# Changing an antibody Fv against a winged helix-turn-helix protein

The target was a winged helix-turn-helix domain-containing protein from Bacilli.

Target sequence (residues unprefixed below): SKEYKLLVFLMEHPNRVWNKEELFESVWGFDALDTEVSTVFVHIKRIREKLKKANLSDSPIETLWGSGYRFNR

Starting Fv (heavy chain H:, light chain L:, each numbered sequentially): VH: EVQLVESGGGLVQPGGSLRLSCAASGYIIEDYPMNWVRQAPGKGLEWVGWILPKYGTTTYAADFKRRFTFSLDTSKSTAYLQMNSLRAEDTAVYYCAKLYYGKYDDIRSLDVWGQGTLVTVSS VL: DIQLTQSPSSLSASVGDRVTITCSASQDIDDNLNWYQQKPGKAPKVLIYFADRLQSGVPSRFSGSGSGTDFTLTISSLQPEDFATYYCQQDFDELITFGQGTKVEIK

In silico complex, binder last:
Amino acid sequence: SKEYKLLVFLMEHPNRVWNKEELFESVWGFDALDTEVSTVFVHIKRIREKLKKANLSDSPIETLWGSGYRFNR
Amino acid sequence: EVQLVESGGGLVQPGGSLRLSCAASGYIIEDYPMNWVRQAPGKGLEWVGWILPKYGTTTYAADFKRRFTFSLDTSKSTAYLQMNSLRAEDTAVYYCAKLYYGKYDDIRSLDVWGQGTLVTVSS
Amino acid sequence: DIQLTQSPSSLSASVGDRVTITCSASQDIDDNLNWYQQKPGKAPKVLIYFADRLQSGVPSRFSGSGSGTDFTLTISSLQPEDFATYYCQQDFDELITFGQGTKVEIK
Repeated sequence: SKEYKLLVFLMEHPNRVWNKEELFESVWGFDALDTEVSTVFVHIKRIREKLKKANLSDSPIETLWGSGYRFNR
Repeated sequence: EVQLVESGGGLVQPGGSLRLSCAASGYIIEDYPMNWVRQAPGKGLEWVGWILPKYGTTTYAADFKRRFTFSLDTSKSTAYLQMNSLRAEDTAVYYCAKLYYGKYDDIRSLDVWGQGTLVTVSS
Repeated sequence: DIQLTQSPSSLSASVGDRVTITCSASQDIDDNLNWYQQKPGKAPKVLIYFADRLQSGVPSRFSGSGSGTDFTLTISSLQPEDFATYYCQQDFDELITFGQGTKVEIK
């Protein structure tokens, strides 16, 4: 799924800030027509919800407004 | 206590310019986007754009990109809205509003607003 | 551009009434919708964020619901101090728009 691919991509590049365009291109590629109604931050939110259900007390993914997202390790 | 105070509004002729100020206190201005929102008399709220003070990064609603410019002076904890080539339709109360967001995106809102400053564009 | 359309534009209700205001988005915005109250001569204040979460200090008679494109603000028992104009606001993808507003008048 795109959620899984996005999580794996972020985990493989810890402590680096990725903007939404970089994440979109890396995970959705140029098959974007089917995913134009979805955005990176909706998928990040879904990932955070699933991680919360797995009893993680702190989200490993940080939002940096205007800059993007960072997986903290 | 977090407070925002706008100033600099007044009467200006069409084609003129005006700079509004938004003085912030009670928080670290660099940490949160500062938004400008206007409201024409008897009308609804219209978002103008935001500036993220830490990096000076700006985003404008499409209608304002050419005529309005955001800036800031972090030493004075003050954000500015420079308005040029003003038109009658720019007559409005102008608010600044702090966007609060949690680092885990668990809260997001325009949580503190100033009282607004009136700009009247009339010959 | 994401457009937000509120309904109704205005309404009149009595103290104690249940009031419902709707907001429709021109595209799916998930739950990225906030509700604001603005009293005459005052700046707006946030009531609800992320569609259904109550801002600290806001009375529990206010509630929000919805996701995707259709959202609702409910006042379970209208009070005299609830005379105001209510706005929905979206911040999908860091761009912001507001609905046109709904004026609530107390009879």

All structures and binding outcomes here were computed, and none was measured in an assay.

## Step 1

H:Arg108Tyr with L:Glu94Val was predicted to bind far worse than the starting design. Both original side chains had rested against the target's Trp65, and L:Glu94 had also hydrogen-bonded to the Gly66 backbone. The variant could not be placed reliably, and neither change could be blamed individually.

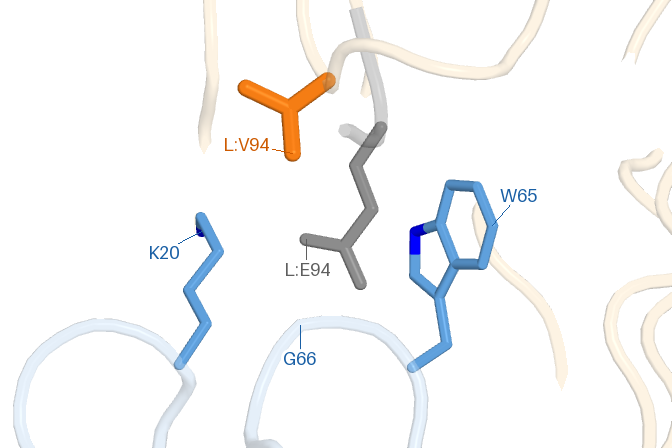
L:Glu94Val laid onto the earlier pose near Lys20, Trp65 and Gly66, with the old side chain gray, the new one orange and target residues blue. The close-ups each come from a single predicted structure, whose polar contacts are dashed; the discussion ignores those that don't recur across predictions.

## Step 2

With H:Tyr101Pro and L:Asp30Glu, predicted affinity fell steeply and the binding mode became uncertain. H:Tyr101 had contacted Trp65 and hydrogen-bonded to its backbone, while L:Asp30 had touched Val42 and paired with Lys45. Proline may have distorted CDR-H3, or the longer acid may have fitted poorly.

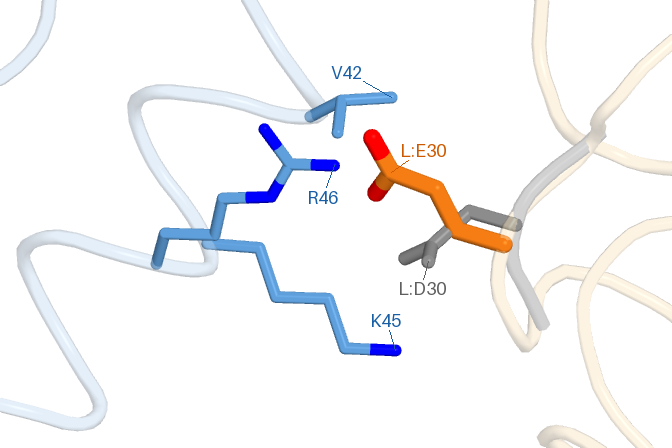
L:Asp30Glu overlaid on the earlier pose, with Val42, Lys45 and Arg46.

## Step 3

H:Lys103Phe was predicted to stabilize the complex greatly, and it entered the parent sequence. The backbone hydrogen bond to Thr63 survived, while the lysine's contact with Glu62 disappeared. Nearby, H:Leu52 reached Trp65, H:Tyr104 reached Glu62, and H:Tyr101 gained Thr63 but lost its hydrogen bond to Trp65. Since the ring made no new contact itself, it probably helped by settling the loop.

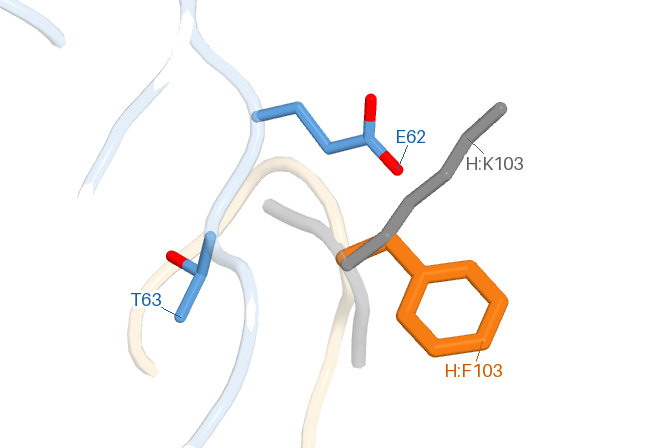
H:Lys103Phe beside Glu62 and Thr63.

## Step 4

Combining H:Tyr104Glu, H:Asp106Glu and L:Glu94Gly was predicted to be very harmful, leaving no dependable pose. H:Tyr104 had covered Ser59, Ile61 and Glu62 and hydrogen-bonded to Asn72, so an acid there plausibly lost packing and repelled Glu62. H:Asp106 had paired with Arg48. Glycine could not replace L:Glu94's salt bridge to Lys20 or its side-chain contact with Trp65.

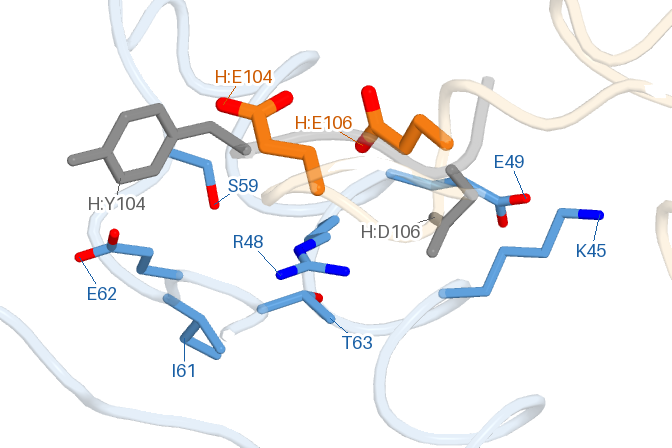
H:Tyr104Glu and H:Asp106Glu among target residues including Lys45, Arg48, Ser59 and Glu62.

## Step 5

The pair H:Tyr101Leu and H:Tyr104Ile was predicted to bind much worse, with no trustworthy placement. The tyrosines had lain against Thr63 and Trp65, and against Ser59, Ile61 and Glu62, respectively. The replacements lacked flat rings and hydroxyls, suggesting that hydrophobicity alone was insufficient in at least one position.

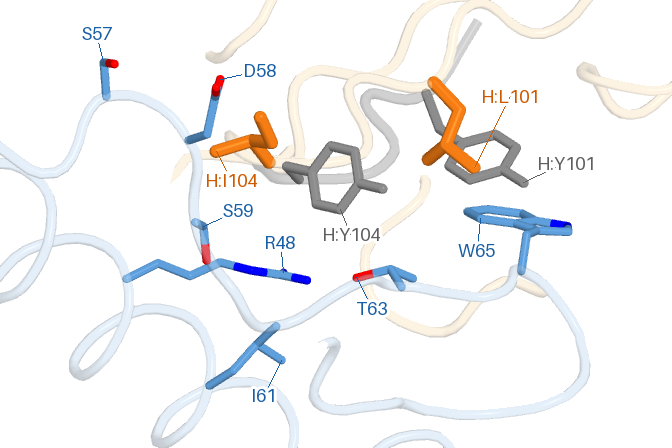
H:Tyr104Ile and H:Tyr101Leu near target residues including Ser59, Ile61, Thr63 and Trp65.

## Step 6

Predicted affinity dropped sharply for H:Leu99Pro, H:Arg108Glu and L:Asn32Gln, and the pose was unresolved. H:Leu99 had touched Trp65, H:Arg108 both Trp65 and Phe41, and L:Asn32 Phe41 and Lys45. Arginine can stack against aromatic rings in a way glutamate cannot, though proline or the longer amide could also have been responsible.

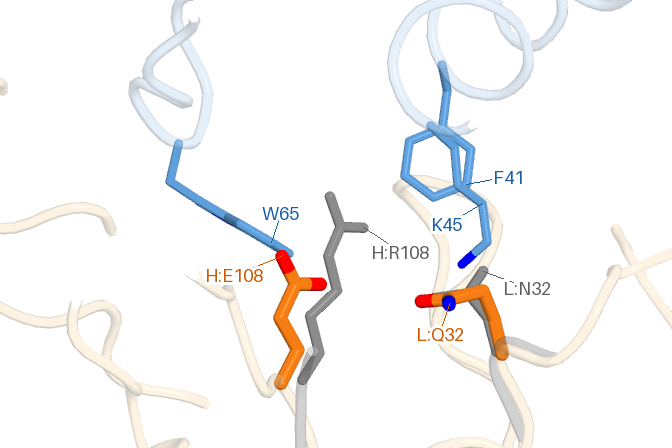
H:Arg108Glu and L:Asn32Gln superimposed on the earlier pose, with Phe41, Lys45 and Trp65.

## Step 7

H:Leu99Ile plus L:Glu94Tyr was predicted to destabilize the complex. The isoleucine still met Trp65, and the tyrosine traded the Lys20 and Gly66 bonds for contacts spanning Phe41, Thr63, Trp65 and Tyr69. However, the pose shifted. H:Tyr55 and H:Thr57 gained hydrogen bonds, but H:Phe103 and H:Tyr101 left Thr63 and H:Tyr104 left Ile61. Those CDR-H3 losses may have outweighed the gains.

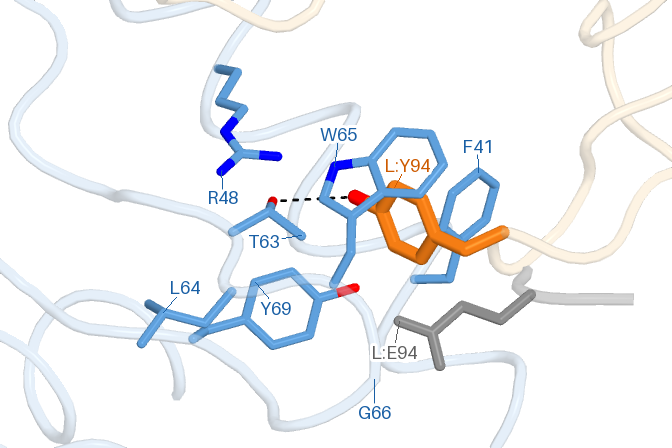
L:Glu94Tyr with target residues including Phe41, Thr63, Trp65 and Tyr69.

## Step 8

On its own, H:Asp106Glu was predicted to be harmless, with no clear benefit, and it was not retained. The longer acid kept the Arg48 salt bridge and Lys45 contact and reached Phe41. H:Tyr104 gained a backbone hydrogen bond to Arg48, while L:Asn32 lost its bond to Lys45. Either acid apparently suited this basic patch.

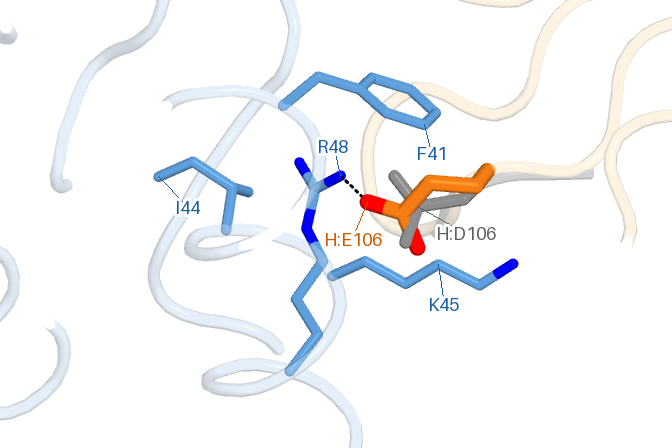
H:Asp106Glu alongside Phe41, Ile44, Lys45 and Arg48.

## Step 9

H:Tyr101Trp together with L:Phe92Glu was predicted to bind far worse, and no convincing complex emerged. Tryptophan may have crowded the tyrosine's place by Thr63 and Trp65. The glutamate, meanwhile, put a charge where L:Phe92 had met the nonpolar Phe41 and Val42.

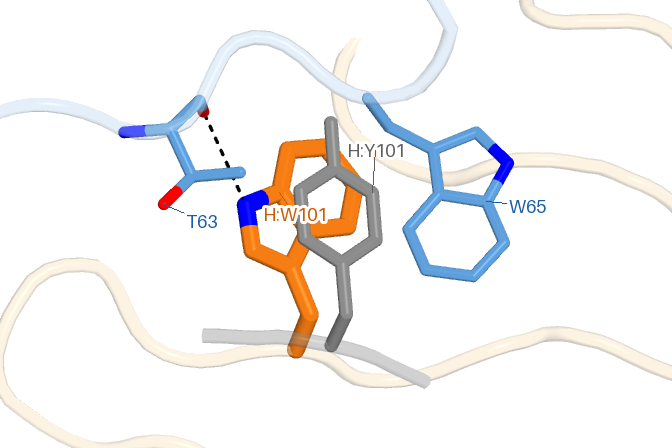
H:Tyr101Trp next to Thr63 and Trp65.

## Step 10

A large fall in predicted affinity followed H:Tyr104Gln and H:Asp105Asn. The asparagine kept the backbone hydrogen bond to Arg48. The glutamine bonded to Ser59's backbone but gave up Ile61, Glu62 and Asn72, and L:Asn32 lost its Lys45 bond. The missing ring was a likely cause, although the lost negative charge could also have mattered.

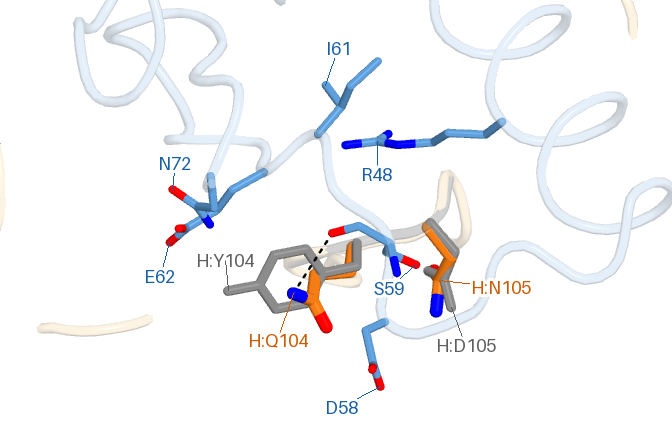
H:Tyr104Gln and H:Asp105Asn near target residues including Arg48, Ser59, Ile61, Glu62 and Asn72.

## Step 11

L:Glu94Asp alone was predicted to be very harmful, and the variant had no reliable pose. The charge was unchanged, but the side chain was one carbon shorter than the glutamate that had reached Lys20, Trp65 and Gly66. Reach therefore seemed important, consistent with the earlier valine and glycine variants.

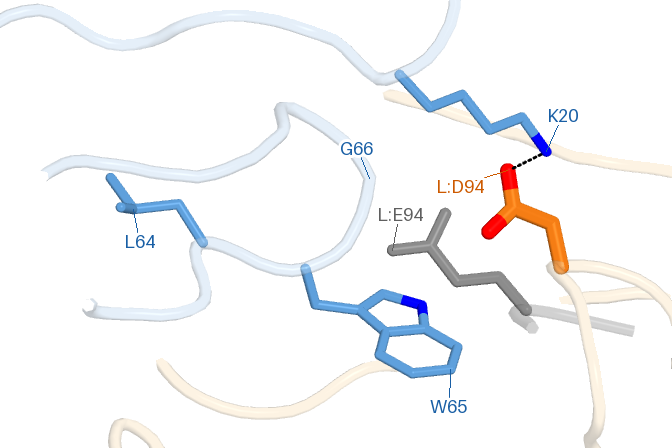
L:Glu94Asp with Lys20, Leu64, Trp65 and Gly66.

## Step 12

Predicted affinity rose with H:Asp106Glu and L:Asn32Trp, and both joined the parent sequence. The glutamate maintained the Arg48 salt bridge. Tryptophan gave up asparagine's hydrogen bond to Lys45 but spread over Phe41, Val42 and Lys45, as H:Arg108 and L:Phe92 lost touch with Phe41. An unfavorable approach of L:Asp30 to Glu49 also disappeared. Because H:Asp106Glu alone had been neutral, the tryptophan probably supplied the gain by covering nonpolar helix surface.

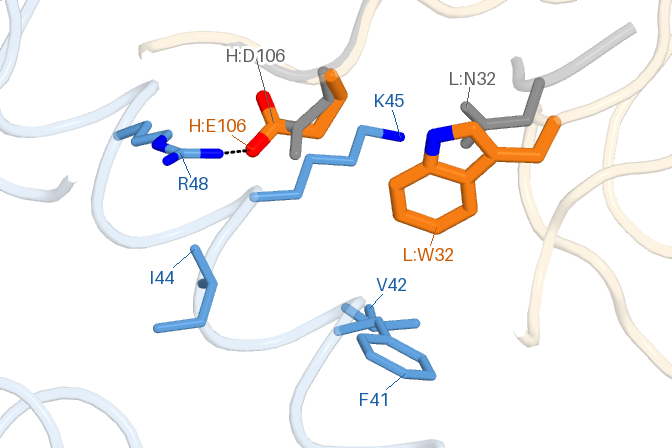
H:Asp106Glu and L:Asn32Trp with Phe41, Val42, Ile44, Lys45 and Arg48.

## Step 13

H:Leu99Met, H:Tyr101Phe and H:Gly102Asn were together predicted to destabilize the complex severely. Methionine and phenylalanine both stayed on Trp65, but position 101 lost Thr63, as did position 102, where glycine had only grazed it. These modest differences did not explain so large a drop, though the loop may have needed glycine's flexibility.

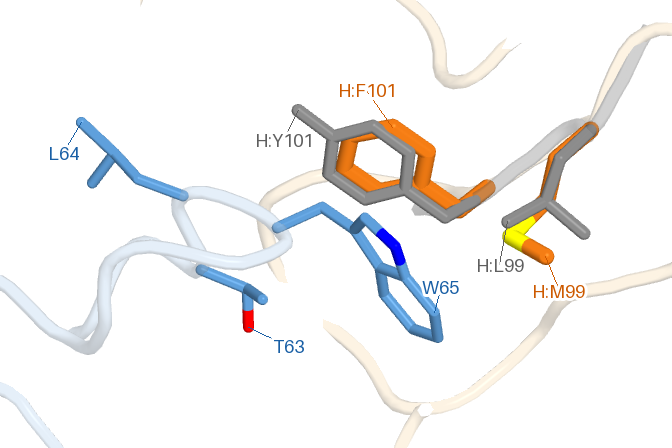
H:Tyr101Phe and H:Leu99Met beside Thr63, Leu64 and Trp65.

## Step 14

The variant carrying H:Tyr55Val, H:Tyr104Ser and L:Asp93Glu was predicted to bind much worse and could not be positioned with confidence. H:Tyr55 had leaned on Leu64, and L:Asp93 had only brushed Ser38 and Phe41. Serine was probably too small to span Ser59, Ile61 and Glu62 as H:Tyr104 had, though its effect was not isolated.

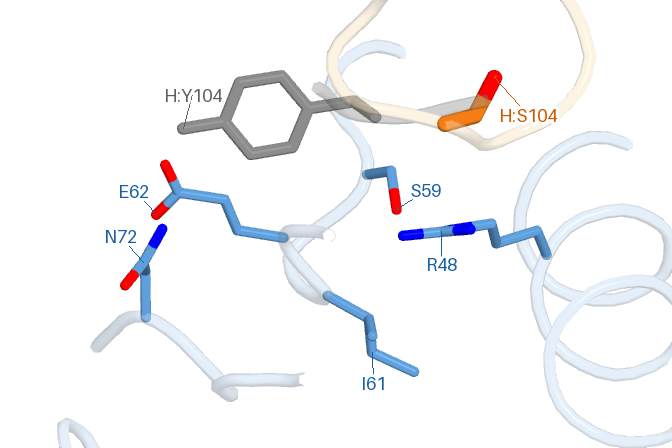
H:Tyr104Ser with Arg48, Ser59, Ile61, Glu62 and Asn72.

## Step 15

H:Tyr55Phe, L:Ile29Val and L:Glu94Trp were predicted to be helpful as a set, and all were carried forward. Phenylalanine preserved the Leu64 contact, and position 29 stayed off the target. Tryptophan lost the Gly66 hydrogen bond but lay against Phe41, Thr63, Trp65 through Gly68, and Tyr69. That broad packing was the likeliest benefit, although it was never tested alone and tyrosine had reached similar residues in step 7 without a net gain.

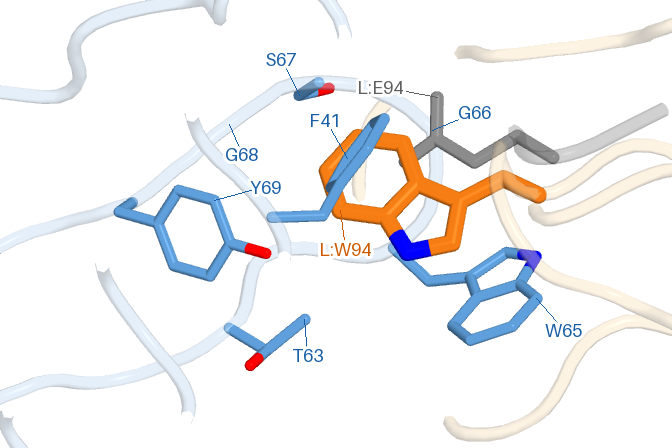
L:Glu94Trp with Phe41, Thr63, Trp65, Gly66, Ser67, Gly68 and Tyr69.

## Step 16

With H:Phe103Leu, H:Asp105Gly and L:Trp32Asp, predicted affinity fell steeply and no credible pose remained. The heavy-chain residues had made backbone hydrogen bonds to Thr63 and Arg48, which may have depended on loop shape. Aspartate, though complementary to Lys45, could hardly replace tryptophan's coverage of Phe41 and Val42.

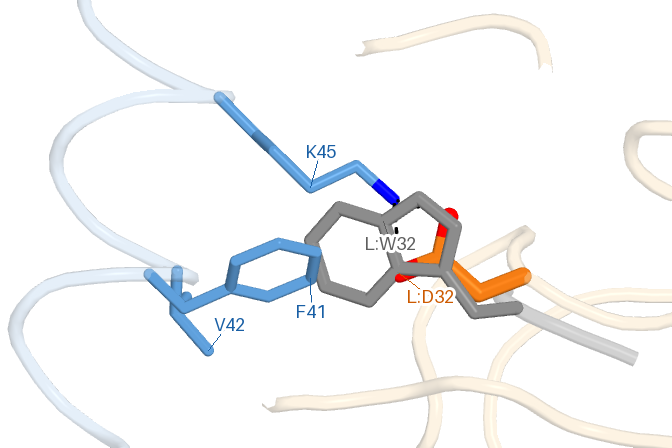
L:Trp32Asp beside Phe41, Val42 and Lys45.

## What the predictions favor

The best design came from step 15 and was predicted to bind far better than the start, with a confidently modelled interface. It carried H:Tyr55Phe, H:Lys103Phe, H:Asp106Glu, L:Ile29Val, L:Asn32Trp and L:Glu94Trp.

Final sequence: VH: EVQLVESGGGLVQPGGSLRLSCAASGYIIEDYPMNWVRQAPGKGLEWVGWILPKFGTTTYAADFKRRFTFSLDTSKSTAYLQMNSLRAEDTAVYYCAKLYYGFYDEIRSLDVWGQGTLVTVSS VL: DIQLTQSPSSLSASVGDRVTITCSASQDVDDWLNWYQQKPGKAPKVLIYFADRLQSGVPSRFSGSGSGTDFTLTISSLQPEDFATYYCQQDFDWLITFGQGTKVEIK

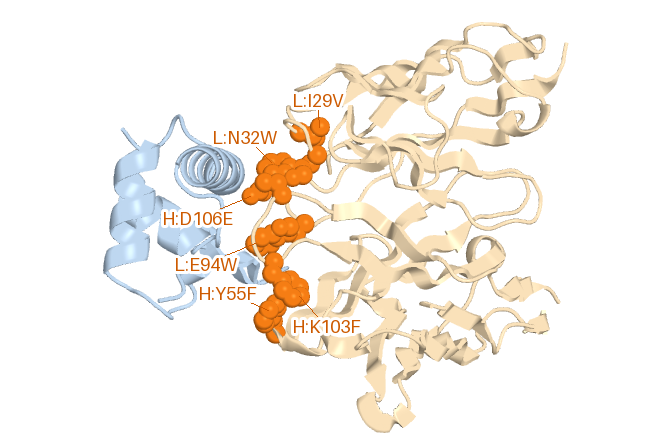
The final complex, with the target pale blue, the binder pale orange and side chains differing from the start as orange spheres.

The predictions favored surrounding the target's loop residue Trp65 with large or nonpolar side chains, including H:Trp50, H:Leu52, H:Leu99, H:Tyr101, H:Arg108 and L:Trp94. Along the adjoining strand, they favored phenylalanine at H:103, with its backbone bonded to Thr63, and tyrosine at H:104 over Ile61 and Glu62.

On the helix, Phe41 and Val42 suited aromatic cover from L:Trp32 and L:Phe92. Lys45 paired with L:Asp30 and L:Asp31, and Arg48 accepted either acid at H:106.

The models disfavored short side chains at L:94. Replacing H:Tyr101 or H:Tyr104, putting proline in CDR-H3, or swapping the helix-facing aromatics for acids also fared badly, though always alongside other changes.